The target was a flavodoxin-like domain-containing protein from Akkermansia, possibly just one domain of it: MEITIIYGTETGNSESLAQDARAKLTKLGHQAKVVDMEGMTVEQLKNAGTLLVITSTWGDGEPPTNAEALHQELKDSSEDLSEVSYAVFALGDEFYENFCQAGKDFDSFLECLKAQRLLPVVLSNGDHDDTFPEWVDAIAEKLS

The starting binder was a nanobody (VHH): EVQLVESGGGLVQAGGSLRLSCVASGIDISLIQMAWYRQPPGNERDWVATILAGFTGYADSVKGRFTVSRDNAKNTLYLQMNSLEPEDTATYYCWDAYYGIWGQGTLVTVSS

The two are predicted to dock like this:
């Protein structure tokens, strides 16, 4: 199955996780690729097949810089993404009022555009939990 | 108004077992991410376990000894703690990841 992994990051953490997910899913026989959210459009997402979103949150709940354009386009879009299956992994810090807001937004926007959720959004407490490997395993199980 | 109330803490001898409960109100925990954290005396709050539809995750220090679960009909999160050790002594908190709500905590003391 073709898997498109997109990431939103300021410091590279989400990109590193995206590469880890690609490596694991590729070893399991999937066709996985990692794509920077910068320059990504909603039209391109329509052909993603299985879409994995890995993103942090910045500022007062804002998406990372490389995710800003896609975040806004998804929010404003009326495209039909009903052929896209997706899951979101959000990196956050429990001490911020807007915990994991960018990830929550992506999850909500994709649902509103009729994309098919594979798993509920995972809201990671950054360096304080180790939920990412379990998320990748759960995705692999859903695709098998 | 979201509220989480932990209970079930107490004094237990090493090797013993204890089950903690976290009753939620104002929120439906059935499809949201819930977690347990603990704060040992004089230390920072540490992640213990996470539960979400489709998977659970555990800190290495508790794998094989602790089990997180929930009863959706009772809107209650559980932590079953077996083979308790003195280093498990802490105040245990439940946490709702979606709204960021913490419970008040329940104290677990494991005596040698």
């Amino acid at each position: 199955m073709e898997i498109t992994i997109i990431y939103g990051t300021e410091t590279g953490n989400s990109e590193s996780l995206a590469q880890d997910a690609r490596a694991k899913l590729t070893k399991l026989g999937h066709q996985a690729k990692v794509v920077d959210m910068e320059g990504m459009t909603v039209e391109q997402l329509k052909n993603a097949g299985t879409l994995l979103v890995i993103t942090s949150t910045w500022g007062d709940g804002e998406p990372p810089t490389n995710a800003e354009a896609l975040h806004q386009e998804l929010k404003d879009s009326s495209e039909d993404l009903s052929e896209v299956s997706y899951a979101v992994f959000a990196l956050g810090d429990e001490f911020y009022e807007n915990f994991c807001q960018a990830g929550k937004d992506f999850d909500s926007f994709l649902e509103c555009l009729k994309a098919q959720r594979l798993l509920p959004v995972v809201l990671s407490n950054g360096d304080h939990d180790d939920t990412f490997p379990e998320w990748v395993d759960a995705i692999a199980e859903k695709l098998s | 108004e979201v509220q989480l109330v932990e209970s079930g803490g107490g004094l237990v001898q090493a090797g013993g077992s204890l089950r903690l409960s976290c009753v939620a109100s104002g929120i439906d925990i059935s499809l949201i991410q819930m977690a347990w954290y603990r704060q040992p005396p004089g230390n920072e709050r540490d992640w213990v376990a996470t539960i979400l539809a489709g998977f659970t995750g555990y800190a290495d220090s508790v794998k094989g000894r602790f089990t997180v679960s929930r009863d959706n009909a009772k809107n209650t999160l559980y932590l079953q703690m077996n083979s308790l050790e003195p280093e498990d002594t802490a105040t245990y908190y439940c946490w709702d990841a979606y709204y960021g709500i913490w419970g008040q905590g329940t104290l677990v003391t494991v005596s040698s």

Residues are numbered sequentially along each chain, not by an antibody scheme. No binding was measured; every structure and outcome here came from a computational prediction.

The site ran from a target strand carrying V122, L123 and N125 to a helix carrying T131 and E134, with loops alongside. The nanobody's Q33, in CDR1, hydrogen-bonded to the backbone of target L123. Its CDR2 lay across P120, V122 and the helix, while CDR3 reached F99, K104 and L123. Framework residues joined in: Y37 hydrogen-bonded to target N125, W47 rested on D129, D130 and T131, and W102 on E94.

## Step 1: G54→N

According to the prediction, the G54→N variant bound the target worse than the starting design. This CDR2 glycine had only grazed target A138, and with asparagine the binder could not be placed reliably. So slight a contact explains little; the loop may have needed a backbone shape that comes easily to glycine.

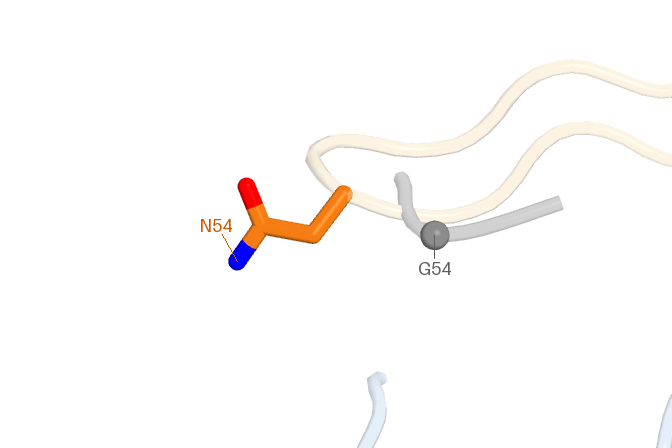
G54→N, with no target residue near enough to draw; close-ups show the old side chain in gray, the new one in orange and target residues in blue. Each close-up shows one of several predicted models, with close polar atoms joined by dashes; the discussion ignores those that don't recur across predictions.

## Step 2: T56→R and Y98→I

With T56→R and Y98→I assessed together, the binder underperformed the starting design in the prediction. T56 in CDR2 had brushed target E134, while Y98 in CDR3 had leaned on target K104 and hydrogen-bonded to it through the backbone. Arginine near a glutamate looks attractive, but no dependable complex emerged, and either swap could have been responsible.

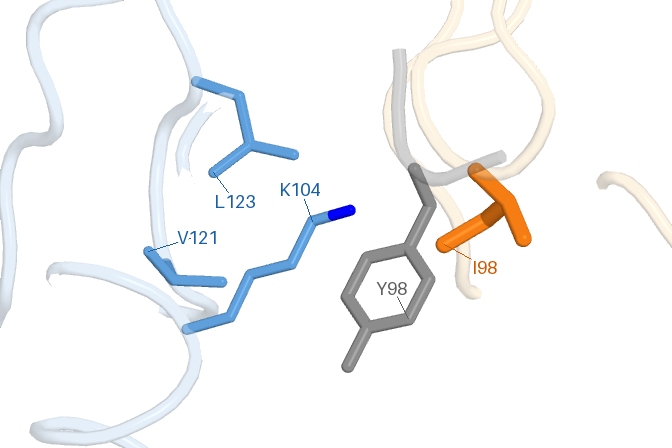
Y98→I beside target K104, V121 and L123.

## Step 3: L52→V

With L52→V, the predicted association seemed to hold. The CDR2 leucine had covered target P120 and V122; the shorter valine reached only P120, and binder W102 also lost touch with E94. Neither lost contact appeared essential, but with no gain the leucine stayed.

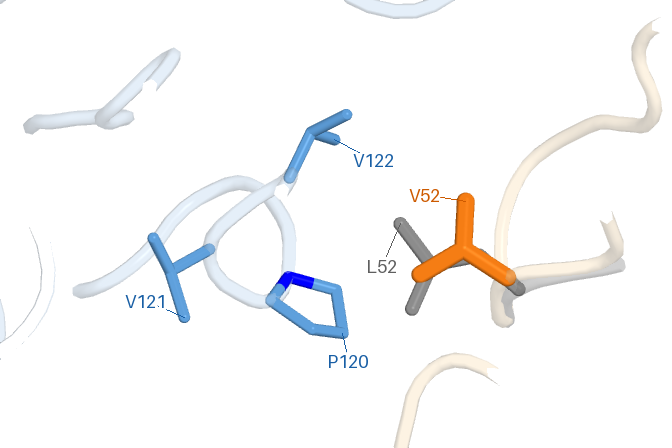
L52→V beside target P120, V121 and V122.

## Step 4: L31→Y and Y98→F

L31→Y with Y98→F yielded a binder expected to grip the target less firmly than the starting design. L31 in CDR1 had made no lasting contact, and phenylalanine kept the ring that Y98 had laid against target K104, dropping only the hydroxyl. Even so, the binding position became uncertain, and the two effects could not be separated.

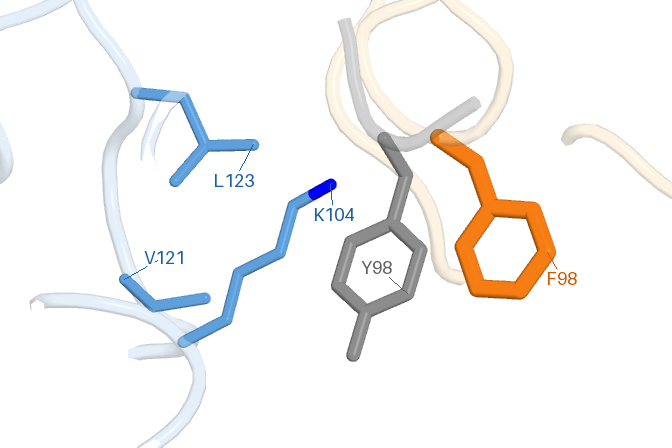
Y98→F beside target K104, V121 and L123.

## Step 5: T50→H

The T50→H variant was predicted to bind worse than the starting design. The small CDR2 threonine had sat against T131 on the target helix. Histidine gave no trustworthy arrangement, perhaps because its ring fitted that space poorly.

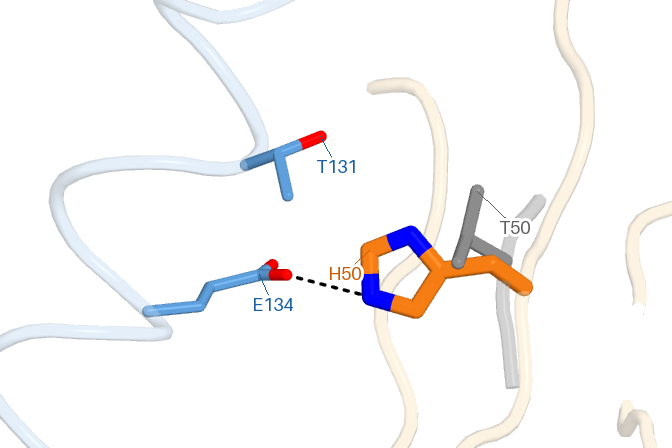
T50→H beside target T131 and E134.

## Step 6: G57→N

G57→N underperformed the starting design in the model. This CDR2 glycine had been just within reach of target E134, and the asparagine variant found no well-defined position. One inference is that a polar amide, which gives up water when buried, found no compensating partner on the helix.

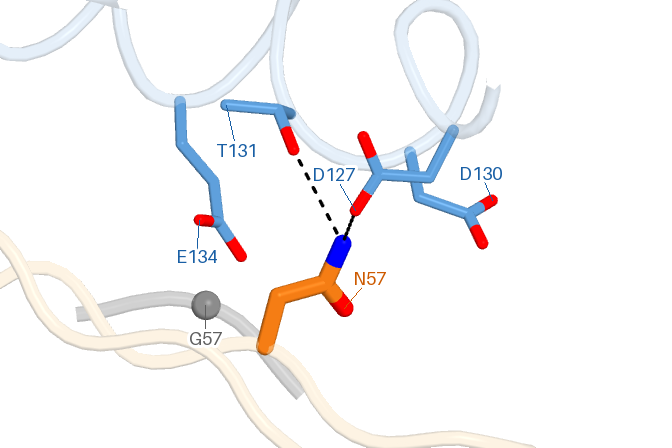
G57→N beside target D127, D130, T131 and E134.

## Step 7: F55→R

With F55→R, the computed association seemed to deteriorate sharply. The CDR2 phenylalanine had rested on target V122 and E134, and without it the complex was poorly defined. Despite the acidic residues nearby, this spot apparently called for a nonpolar side chain more than a positive charge.

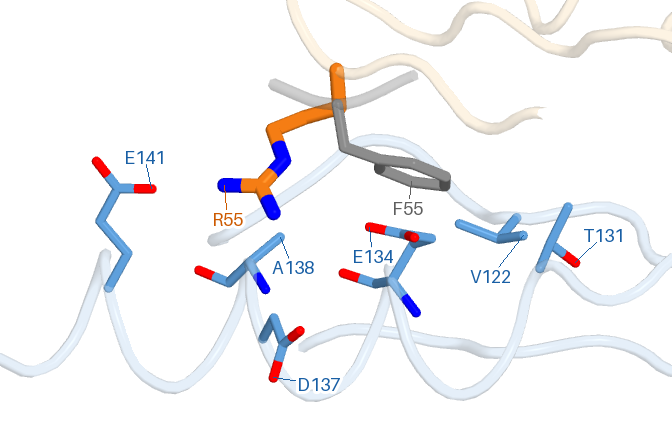
F55→R, laid onto the earlier design's pose, with target V122, T131, E134, D137, A138 and E141.

## Step 8: T50→G and L52→T

T50→G with L52→T yielded a binder predicted to grip far less firmly than the starting design, with no reliable placement. One swap removed the side chain that met target T131; the other put a hydroxyl by nonpolar P120 and V122. Valine, similar in shape to threonine, had been tolerated at 52, so polarity there, the loss at 50, or both may have mattered.

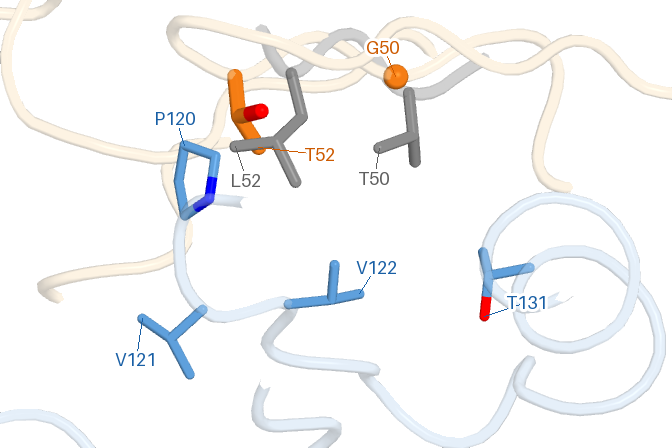
L52→T and T50→G beside target P120, V121, V122 and T131.

## Step 9: G100→R

According to the prediction, G100→R bound better than the starting design, and it became the best design so far. The CDR3 glycine had made no consistent contact. Arginine reached into a target loop, hydrogen-bonding to the backbone of E94, Y96 and E97 and lying against E94 and F99. Its broad guanidinium group can donate to several carbonyl oxygens at once, and its charge probably suited this acidic loop.

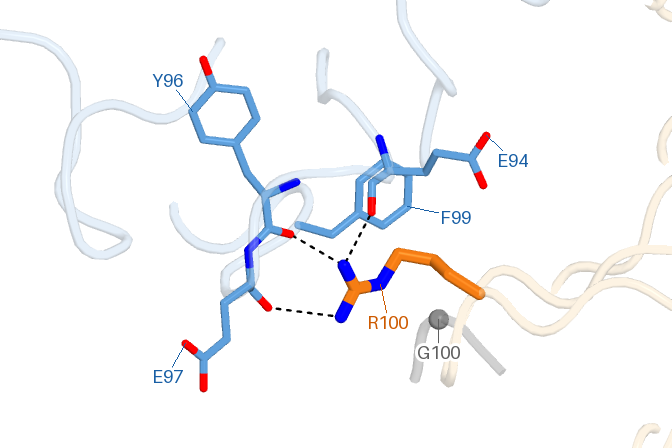
G100→R beside target E94, Y96, E97 and F99.

## Step 10: G57→F

In the model, G57→F outperformed the best design so far and was carried forward with R100. Where glycine had merely skimmed target E134, the ring settled against V122, T131, E134 and W135, plausibly filling a largely nonpolar space between strand and helix. Its neighbours adjusted: binder F55 traded E134 and W135 for L119, P120 and K142, and binder T50 left T131.

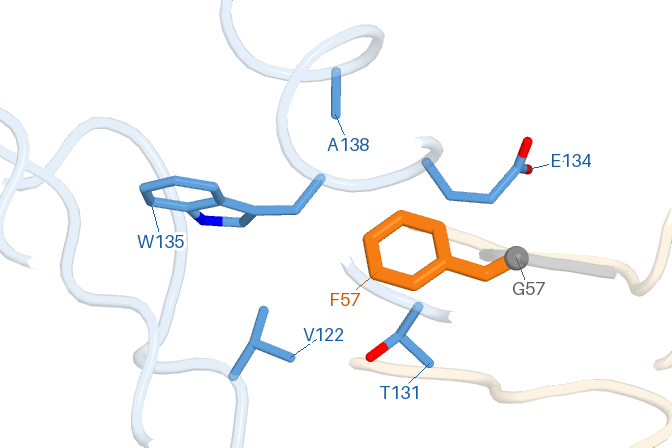
G57→F beside target V122, T131, E134, W135 and A138.

## Step 11: Q33→V and W95→A

With Q33→V and W95→A, the predicted association seemed to fall well below that of the best design so far, and no convincing complex formed. Q33 had hydrogen-bonded to the backbone of target L123. W95 in CDR3 had hydrogen-bonded to E94 and covered F99 and N125. Neither replacement side chain can make such bonds, and alanine also gave up a large ring, though the damage could not be apportioned.

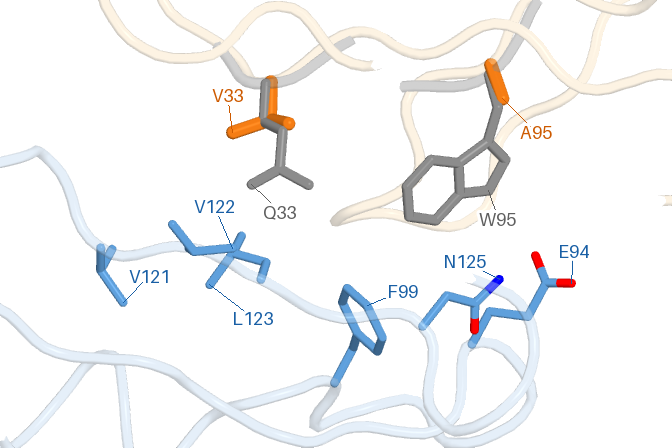
Q33→V and W95→A, laid onto the earlier design's pose, with target E94, F99, V121, V122, L123 and N125.

## Step 12: F57→N

F57→N yielded a binder expected to grip much less firmly than the best design so far. The ring that had met target V122, T131, E134 and W135 was gone, and the placement became doubtful. Asparagine had now fared worse than both glycine and phenylalanine, suggesting that this patch disfavored a small polar group.

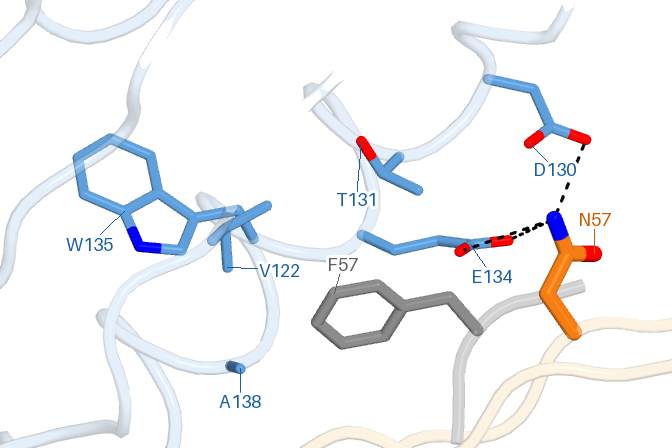
F57→N beside target V122, D130, T131, E134, W135 and A138.

## Step 13: Q33→W and R100→W

The variant with Q33→W and R100→W was predicted to bind far worse than the best design so far, with no settled position. Both original side chains had hydrogen-bonded to target backbone, Q33 at L123 and R100 at E94 and Y96. Rigid, uncharged tryptophans probably could not reproduce that geometry, but either swap alone might have caused the drop.

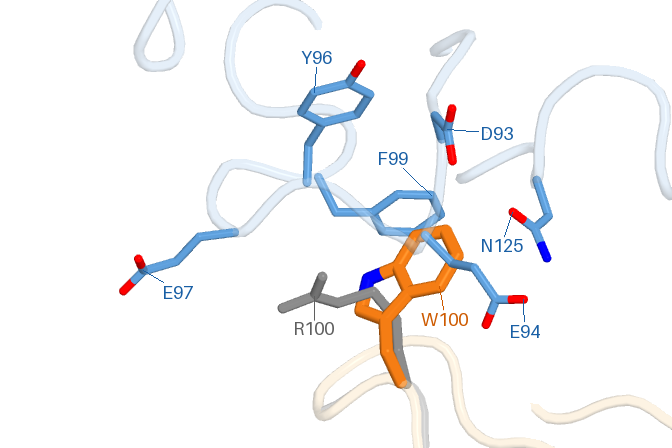
R100→W, laid onto the earlier design's pose, with target D93, E94, Y96, E97, F99 and N125.

## Step 14: Y58→F

Y58→F outperformed the best design so far in the prediction and was kept. This CDR2 residue made the same backbone hydrogen bond to target E134 with or without its hydroxyl. Binder F57 gained contact with A138, while binder L52 let go of P120 and V122. The loop may have reseated, but the contacts did not clearly explain the gain.

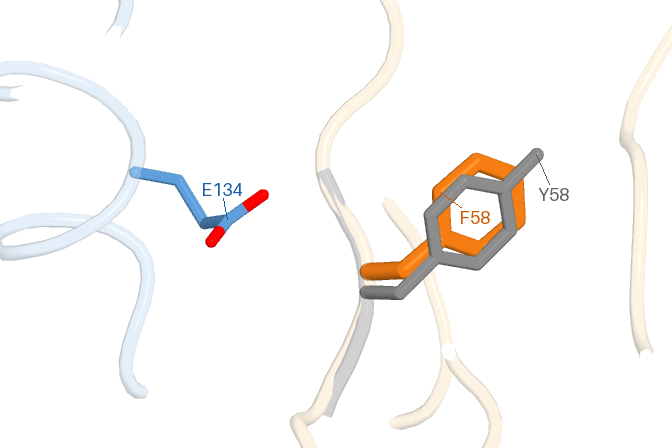
Y58→F beside target E134.

## Step 15: F57→L

With F57→L, the modelled association seemed to deteriorate greatly relative to the best design so far. Phenylalanine had spanned target V122, T131, E134, W135 and A138; with leucine the binder had no reliable seat. In this sequence, at least, a smaller nonpolar side chain did not stand in for the ring.

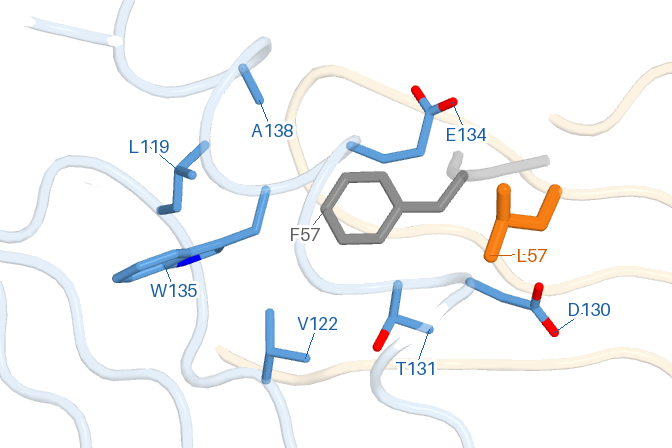
F57→L beside target L119, V122, D130, T131, E134, W135 and A138.

## Step 16: F57→L and Y98→D

F57→L with Y98→D yielded a binder predicted to grip more firmly than the best design so far, and both swaps were carried forward. Leucine held target V122, E134 and W135, giving up T131 and A138. Binder Y37 gained a hydrogen bond to D127 and left H128, W47 shifted from D129 to E134, and L52 regained P120 as F55 lost it.

Since leucine alone had fared so poorly, Y98→D made the difference in this pairing. Yet by now neither tyrosine nor aspartate at 98 touched the target consistently, so the contacts left the rescue unexplained. A swap's effect can depend on the rest of the sequence.

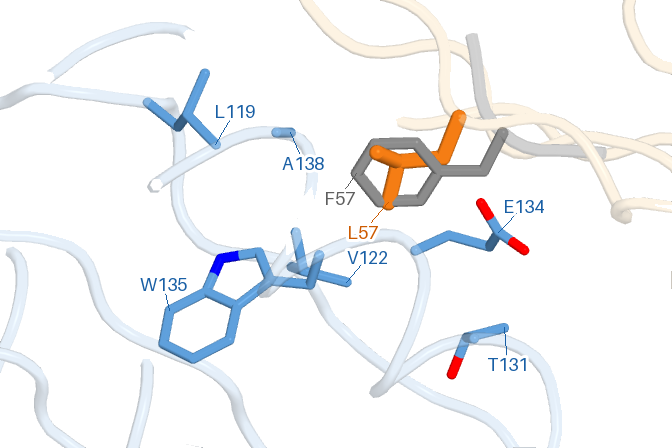
F57→L beside target L119, V122, T131, E134, W135 and A138.

## Step 17: A53→Y and F55→L

According to the prediction, A53→Y with F55→L bound much like the best design so far, and neither was kept. At 53 in CDR2, tyrosine only brushed target P120, as alanine had. At 55, leucine kept L119 and exchanged A138 for P120. Set beside the arginine result, this suggested that 55 needed nonpolar character more than a ring.

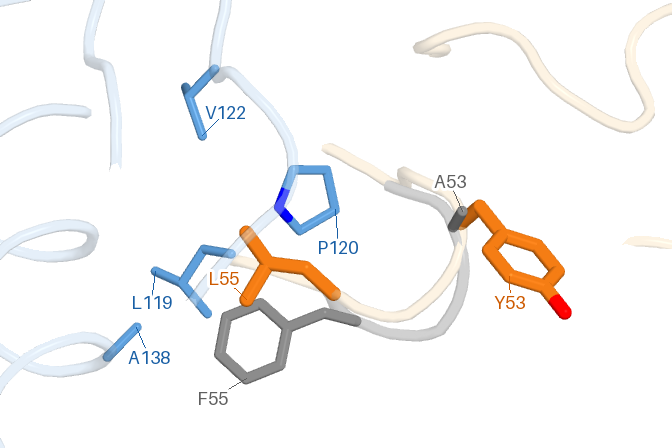
F55→L and A53→Y beside target L119, P120, V122 and A138.

## Step 18: R100→K

R100→K underperformed the best design so far in the model, so arginine stayed. Lysine kept the charge, the packing against target E94 and F99, and the hydrogen bonds to the backbone of E94 and Y96, but lost the bond to E97. Its compact amino group apparently could not span the loop as guanidinium did.

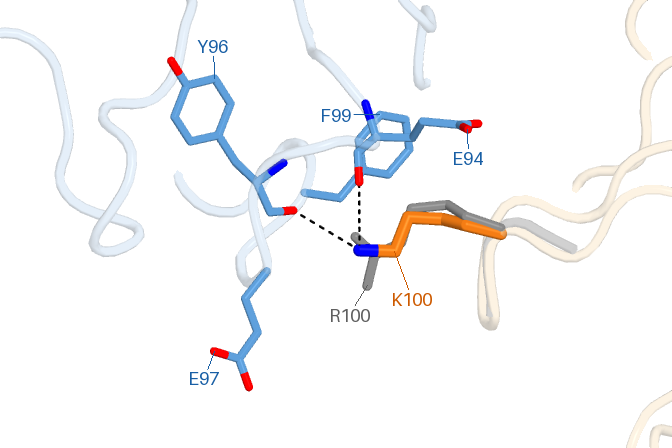
R100→K beside target E94, Y96, E97 and F99.

## The resulting design

The best design overall came from step 16 and differed from the start by G57→L, Y58→F, Y98→D and G100→R. It was predicted to bind far better, with a confidently modelled interface.

Its sequence was: EVQLVESGGGLVQAGGSLRLSCVASGIDISLIQMAWYRQPPGNERDWVATILAGFTLFADSVKGRFTVSRDNAKNTLYLQMNSLEPEDTATYYCWDADYRIWGQGTLVTVSS

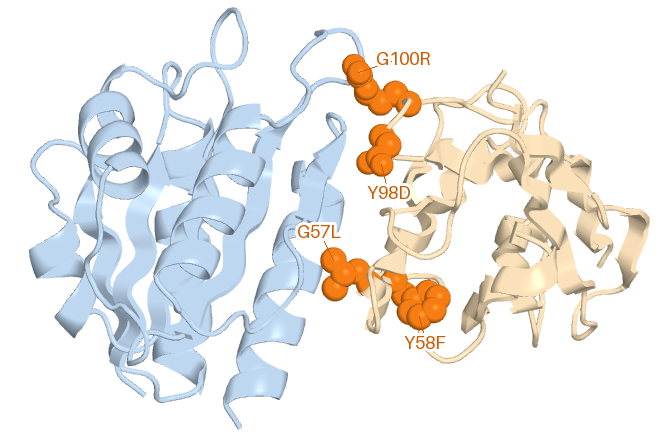
The whole final complex, with the target pale blue, the binder pale orange and side chains that differ from the start as orange spheres.

## What this target wants

The predictions favor arginine at binder position 100, bonding to the backbone of target E94, Y96 and E97, with W95 and W102 also engaging E94. They favor nonpolar CDR2 side chains: leucine or valine at 52 against P120, phenylalanine or leucine at 55 against L119, and a bulky one at 57 against V122, E134 and W135. Phenylalanine served at 57, whereas leucine did so only alongside D98. F58 was preferred to tyrosine for unclear reasons.

Q33, on the backbone of target L123, and W95 look worth keeping, although each was changed only in paired swaps. The framework contributed untested contacts: Y37 to target D127, W47 to the helix, and a K63 salt bridge to E134, which also had the like-charged binder D60 nearby.

The predictions argue against asparagine at 54 or 57, histidine at 50, arginine at 55 and lysine at 100. Although this target is acidic, added positive charge was favored only where it could reach the backbone of the E94 loop.